The target is a PRD domain-containing protein from Selenomonas.

Target sequence: MMLDAQFDVDMPEDEAGFIAMHLIDAQLDLKQPMADKILHLIEEISNIVRRTCGIEFDKDSLPYYRFVTHLKFFAQRMFSGVNPPQDDVDEEMEAMVQKKYQRAHECVEKIAAFLARKYRYAVSGDEQFYLMIHIAKIIRKSQE

Starting nanobody, numbered sequentially rather than by an antibody scheme: EVQLVESGGGLVQAGGSLRLSCVASGITLGRWPTAWYRQPPGNERDWVATIGTTLTVYADSVKGRFTVSRDNAKNTLYLQMNSLEPEDTATYYCWDAKKGIWGQGTLVTVSS

Backbone model:
Amino acid sequence: MMLDAQFDVDMPEDEAGFIAMHLIDAQLDLKQPMADKILHLIEEISNIVRRTCGIEFDKDSLPYYRFVTHLKFFAQRMFSGVNPPQDDVDEEMEAMVQKKYQRAHECVEKIAAFLARKYRYAVSGDEQFYLMIHIAKIIRKSQE
Amino acid sequence: EVQLVESGGGLVQAGGSLRLSCVASGITLGRWPTAWYRQPPGNERDWVATIGTTLTVYADSVKGRFTVSRDNAKNTLYLQMNSLEPEDTATYYCWDAKKGIWGQGTLVTVSS
Repeated sequence: MMLDAQFDVDMPEDEAGFIAMHLIDAQLDLKQPMADKILHLIEEISNIVRRTCGIEFDKDSLPYYRFVTHLKFFAQRMFSGVNPPQDDVDEEMEAMVQKKYQRAHECVEKIAAFLARKYRYAVSGDEQFYLMIHIAKIIRKSQE
Repeated sequence: EVQLVESGGGLVQAGGSLRLSCVASGITLGRWPTAWYRQPPGNERDWVATIGTTLTVYADSVKGRFTVSRDNAKNTLYLQMNSLEPEDTATYYCWDAKKGIWGQGTLVTVSS
């Protein structure tokens, strides 16, 4: 239910934009249960990456496209209740990668803690490993 | 062959303390996050605390009262619970991120 507000025909642009955003949100809330959750999660995780790693995304880059695509499928699994994938990644290789990409690893741990706190979702080591790889590529791109 | 075994639960009066243990076998704790969760009677499992390689975080409801720690020599995760309240009554579970596995749980009952 949108708040009832009487609007002057000559409303300022900022007020018209604010009202349009509320109408769009109401329409999305009524008709888009899964897509809105996925988009919101992608934004939340992206904000954690930006703040923790101290970077800005190059939204036209291939690493960014791959990162967002990965987040979309991750979010679909999370909200659909699908069990996280398990694999047999060599523990020594995992440790070496974690040590080499410490900034990405720290970022993934913050993402995992956030998901546990807000969404009660326990991010598996395999999911964290693949997130770390994507974030490491984002960090490298930002330094070029 | 990978196992997490929780222990240390029991009955305690409000305001009291307990220390829970989670002994791991088949994996080495500390290379991936490990966590404590709890399931109050009749409710869903809820997150309590996570200890990772770079950070330690707590749910708002336990912050300042609970402390998670790890002993590498014993491959054991601990949860020190102080100033316990009746709403802390739950079965407490250890969780390991590397294999995505749960322990069997240990029951904590806090009487008023």

All structures and binding outcomes here are computed, and none has been checked by experiment.

## Variant 1

Binder threonine 53 to lysine alters a CDR2 residue that rests against target His105 and hydrogen-bonds to Glu109 through both backbone and side chain. The substitution is predicted to impair binding. No reliable pose emerges, so the starting design may depend on the threonine's side-chain bond.

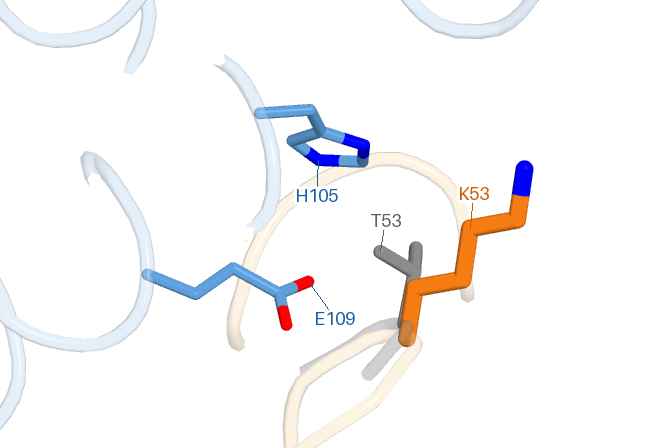
Threonine 53 (gray) to lysine (orange), with target His105 and Glu109 (blue). The close-ups each come from a single predicted structure, whose polar contacts are dashed; only those that persist from model to model count as bonds in the text.

## Variant 2

Leucine 55 to methionine and tyrosine 58 to tryptophan in CDR2 accompany alanine 97 to glycine in CDR3. Leu55 contacts target Glu109 and Lys110, Tyr58 grazes Arg117, and Ala97 shares a backbone hydrogen bond with Gly125. Together they are predicted to impair binding. The binder's placement becomes uncertain, and no single substitution can be blamed.

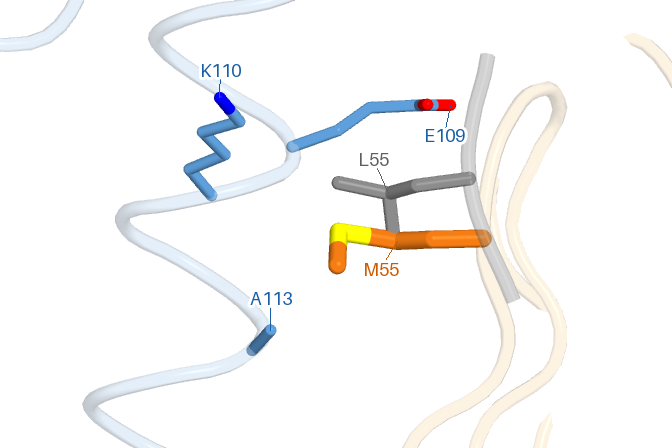
Leucine 55 to methionine, with target Glu109, Lys110 and Ala113.

## Variant 3

CDR2 receives threonine 53 to leucine, threonine 54 to isoleucine and valine 57 to lysine. The original residues touch target His105, Glu106 and Ala113, respectively, and both threonines hydrogen-bond to Glu109. Predicted binding is essentially unchanged, and the starting design remains the current lead. The backbone bonds to Glu109 survive, and added packing against His105 and Glu106 may offset the lost side-chain bonds.

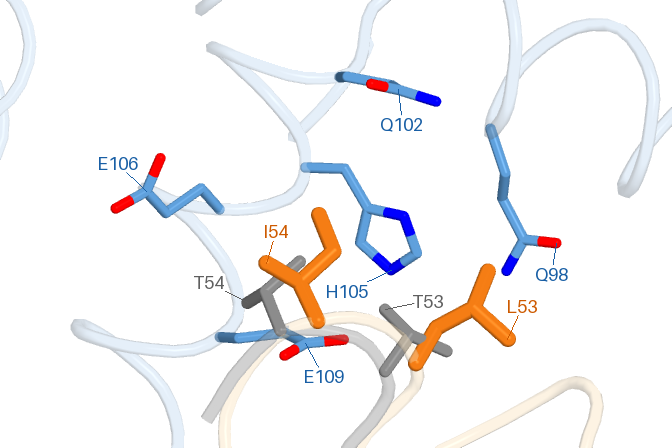
Threonine 53 to leucine and threonine 54 to isoleucine, with target His105, Glu106 and Glu109.

## Variant 4

Leucine 55 to aspartate joins tryptophan 95 to methionine and lysine 99 to leucine in CDR3. Leu55 lies against target Glu109 and Lys110, Trp95 covers Ala122 and Val123, and Lys99 brushes Gln86. The combination is predicted to impair binding severely. No dependable pose results; burying an acid near Glu109 and losing aromatic packing are both plausible causes.

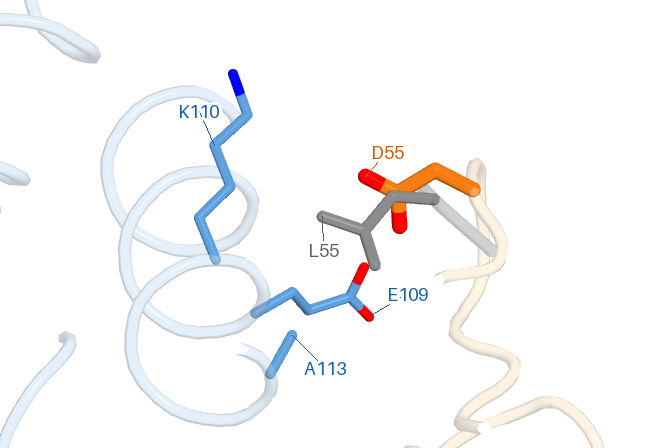
Leucine 55 to aspartate, overlaid on the earlier pose, with target Glu109, Lys110 and Ala113.

## Variant 5

Tyrosine 58 to threonine shrinks a CDR2 residue that only skims target Arg117. It is predicted to impair binding. The complex is no longer modelled with confidence, which so marginal a contact does not explain.

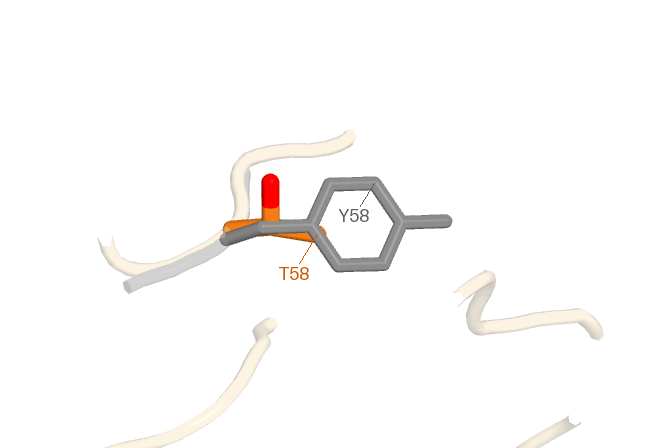
Tyrosine 58 to threonine, with no target residue close enough to draw.

## Variant 6

Tryptophan 32 to arginine replaces a CDR1 ring that hydrogen-bonds to target Glu94 and nestles among Glu94, Gln98, Gly125 and Phe129. A large impairment of binding is predicted. The binder finds no convincing placement, probably because a flexible, charged chain cannot fill this partly nonpolar site as tryptophan does.

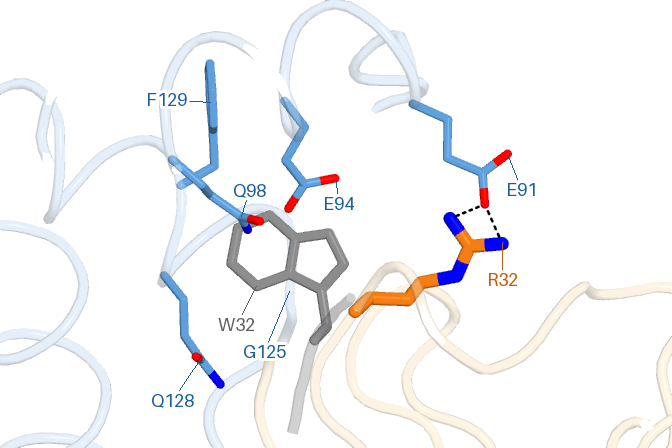
Tryptophan 32 to arginine, with target Glu94, Gln98, Gly125 and Phe129.

## Variant 7

Arginine 31 to aspartate reverses the charge of a CDR1 residue whose backbone hydrogen-bonds to target Gln98. This is predicted to impair binding greatly. The pose is unresolved, but repulsion from nearby target Glu91 and Glu92 is a likely reason.

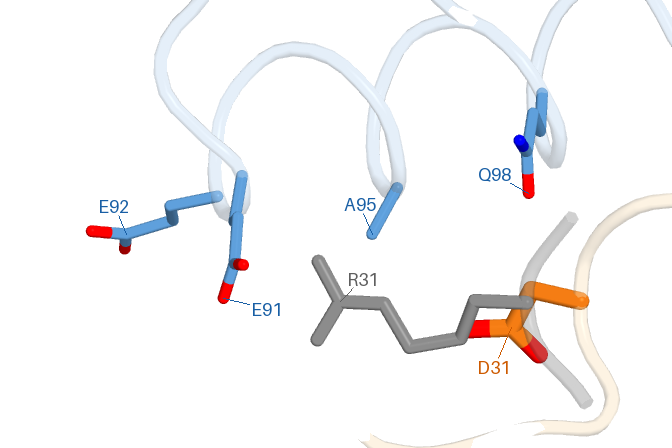
Arginine 31 to aspartate, with target Glu91, Glu92, Ala95 and Gln98.

## Variant 8

Proline 33 to valine changes a CDR1 residue touching target Glu109 and Gln128. The substitution is predicted to improve binding greatly, and this variant becomes the current lead. Val33 keeps only the Glu109 contact, while binder Ala97 gains packing against target Ser124. These small shifts hardly explain the gain; removing proline's backbone constraint may let the loop settle better.

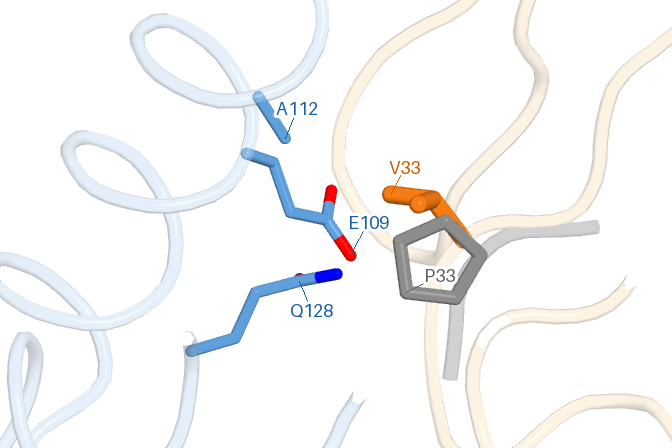
Proline 33 to valine, with target Glu109, Ala112 and Gln128.

## Variant 9

Arginine 31 to lysine retains the charge of a residue that now lies along target Glu94, Ala95 and Gln98. The exchange is predicted to impair binding. Lys31 keeps the backbone bond to Gln98 and forms a salt bridge with Glu91, but loses the packing, suggesting that surface contact matters more here than charge pairing.

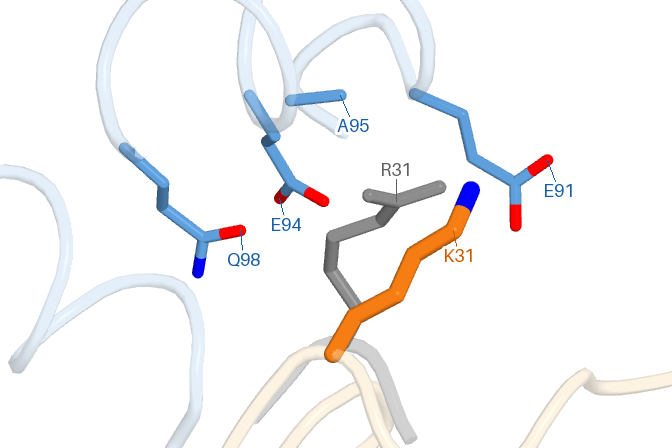
Arginine 31 to lysine, with target Glu91, Glu94, Ala95 and Gln98.

## Variant 10

Threonine 50 to serine removes a methyl group from a CDR2 residue that scarcely reaches target Ala116. Impaired binding is predicted. Serine is equally peripheral, but binder Arg31 loses contact with target Ala95, and binder Trp102 with target Ala122. The methyl may support the binding surface indirectly.

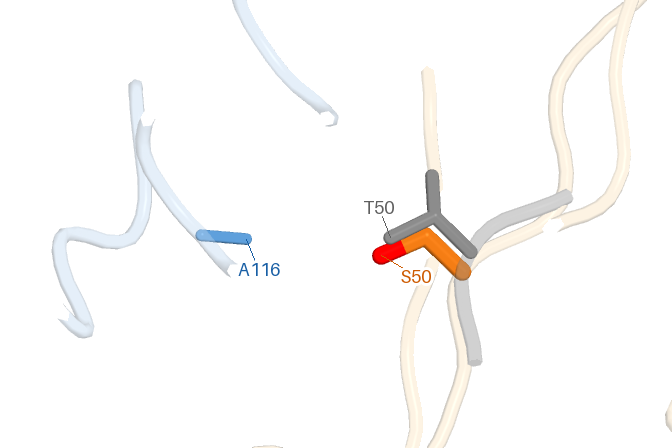
Threonine 50 to serine, with target Ala116.

## Variant 11

Threonine 53 to lysine returns, now alongside Val33, with the threonine still engaging target His105 and Glu109. Here it is predicted to improve binding and is carried forward. Lys53 retains the His105 packing and the backbone bond to Glu109, while its side chain hydrogen-bonds to Gln98. Binder Trp32 also reaches His105, and framework Tyr37 meets target Ala122. The contrast with variant 1 suggests that Val33 permits a pose in which lysine is useful.

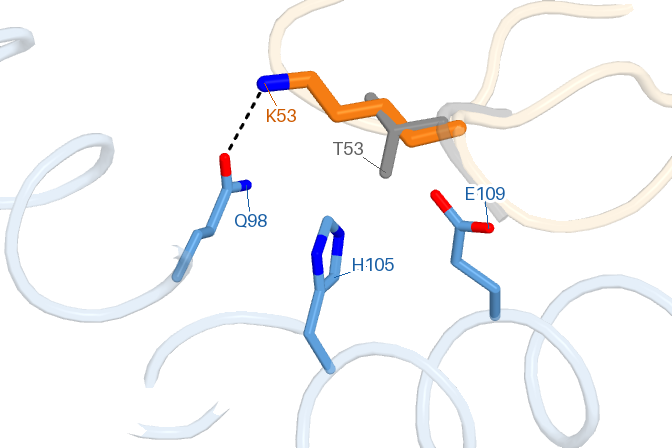
Threonine 53 to lysine, with target Gln98, His105 and Glu109.

## Variant 12

Threonine 28 to leucine, glycine 52 to aspartate and lysine 99 to threonine span all three CDRs. Thr28 and Gly52 lightly touch target Glu91 and Glu109, respectively, while Lys99 makes a backbone hydrogen bond to Gln86 and a salt bridge with Asp88. The set is predicted to impair binding severely. No trustworthy pose remains. An acid crowding Glu109 or the loss of the salt bridge could be responsible, but neither is tested alone.

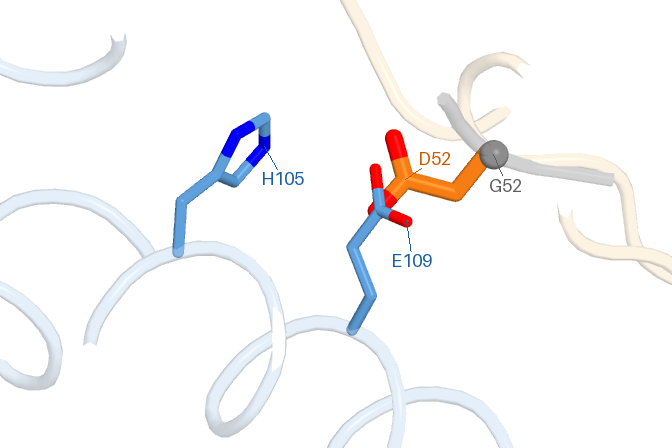
Glycine 52 to aspartate, overlaid on the earlier pose, with target His105 and Glu109.

## Variant 13

Leucine 55 to isoleucine comes with lysine 98 to leucine and glycine 100 to alanine in CDR3. Leu55 contacts target Glu109, Lys110 and Ala113; Lys98 pairs with Glu94 and hydrogen-bonds to the Val89 backbone; Gly100 has no stable partner. Predicted binding stays about level, so the current lead stands. Ile55 loses Ala113, Leu98 leans on Glu91, and Ala100 meets Ser124. New packing may balance the lysine's lost polar contacts.

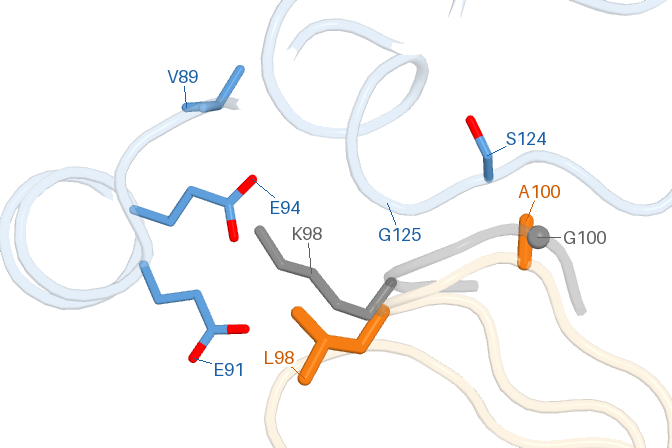
Lysine 98 to leucine and glycine 100 to alanine, with target Val89, Glu91, Glu94 and Ser124.

## Variant 14

Leucine 55 to glutamate places a charge where leucine meets target Glu109, Lys110 and Ala113. It is predicted to impair binding sharply. Glu55 gains a salt bridge with Lys110 and a backbone bond to Glu109, but loses Ala113 and approaches Glu106. Repulsion and the loss of nonpolar contact probably outweigh the new bonds.

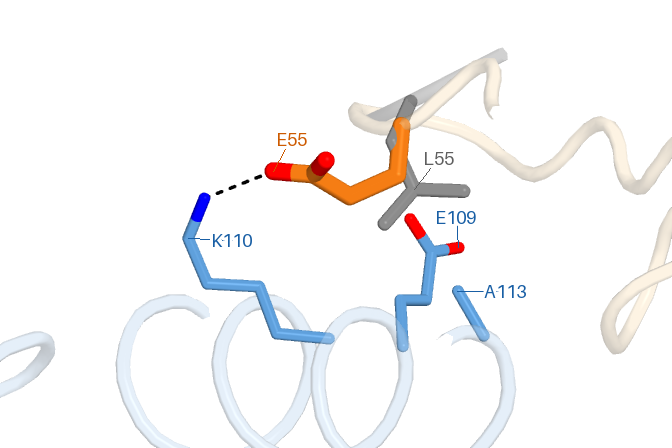
Leucine 55 to glutamate, with target Glu109, Lys110 and Ala113.

## Variant 15

Arginine 31 to isoleucine is combined with lysine 98 to threonine and glycine 100 to alanine. Arg31 touches target Glu94, Ala95 and Gln98, Lys98 engages Val89 and Glu94, and Gly100 makes no lasting contact. The variant is predicted to improve binding and becomes the current lead. Ile31 rests on Glu91 and keeps the backbone bond to Gln98, Thr98 contacts Val89 and bonds to Gln86 through its backbone, and Ala100 touches Ser124. Binder Thr28 also gains hydrogen bonds to Glu91. Shorter side chains at 31 and 98 may let both loops fit more closely, though the credit cannot be divided.

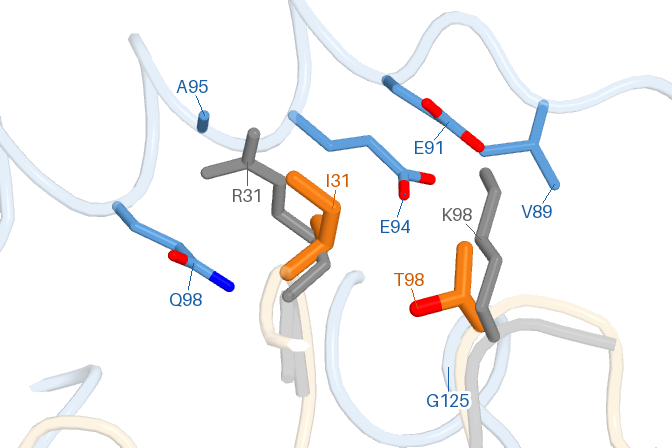
Arginine 31 to isoleucine and lysine 98 to threonine, with target Val89, Glu91, Glu94 and Gln98.

## Variant 16

Tyrosine 58 to asparagine alters a CDR2 position that now has no consistent target contact. Little change in binding is predicted, and the substitution is not kept. Asn58 likewise lacks a partner, which probably explains the indifference in this background.

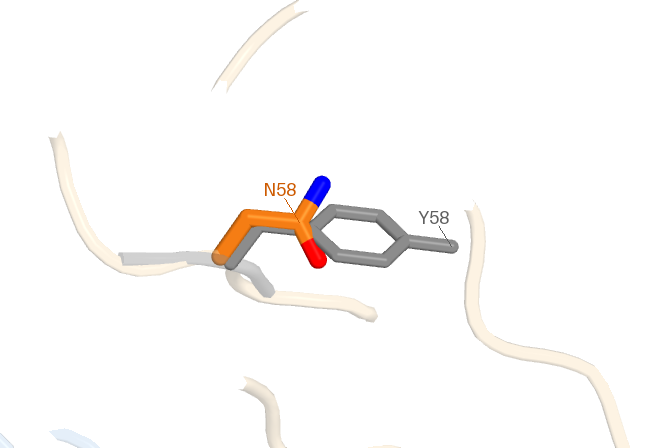
Tyrosine 58 to asparagine, with no target residue close enough to draw.

## Variant 17

Threonine 28 to leucine replaces a CDR1 residue whose backbone and side chain hydrogen-bond to target Glu91. Binding is predicted to remain much the same, and the current lead is retained. Leu28 only grazes Glu91, while binder Thr98 now packs against it. Framework contacts with target Arg117 and Ala122 also lapse. The lost interactions appear dispensable or compensated.

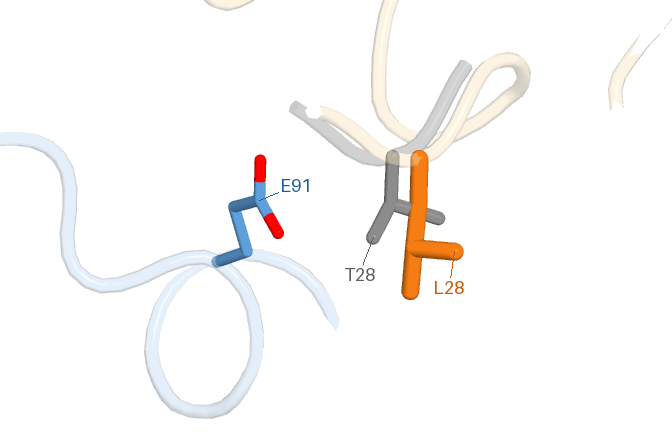
Threonine 28 to leucine, with target Glu91.

## Final design

The best design is variant 15, which carries Ile31, Val33, Lys53, Thr98 and Ala100. Its interface is modelled with confidence, and it is predicted to bind far better than the starting nanobody.

Final sequence: EVQLVESGGGLVQAGGSLRLSCVASGITLGIWVTAWYRQPPGNERDWVATIGKTLTVYADSVKGRFTVSRDNAKNTLYLQMNSLEPEDTATYYCWDATKAIWGQGTLVTVSS

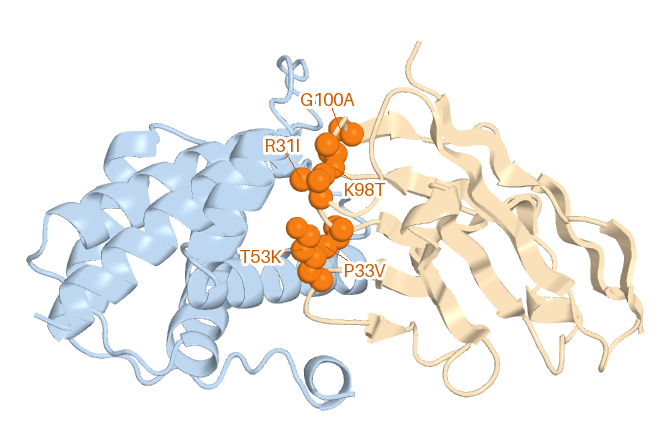
The final complex, with the target pale blue, the binder pale orange and the substituted side chains as orange spheres.

The predictions favor a CDR1 built around Trp32, whose ring lies among target Glu94, Gln98, His105, Phe129 and Met132. Beside it, valine is strongly preferred to proline at 33. In CDR2, they favor backbone hydrogen bonds from positions 53 and 54 to target Glu109, lysine at 53 once Val33 is present, threonine over serine at 50, and a branched nonpolar residue at 55. In CDR3, Trp95 and Ala97 cover target residues 122 to 125, although neither is varied alone. Ile31, Thr98 and Ala100 are favored as a group.

The predictions disfavor arginine at 32 and acidic side chains at 31 and 55, both of which face target glutamates. They also argue against trading packing for a salt bridge, as lysine at 31 and glutamate at 55 both do.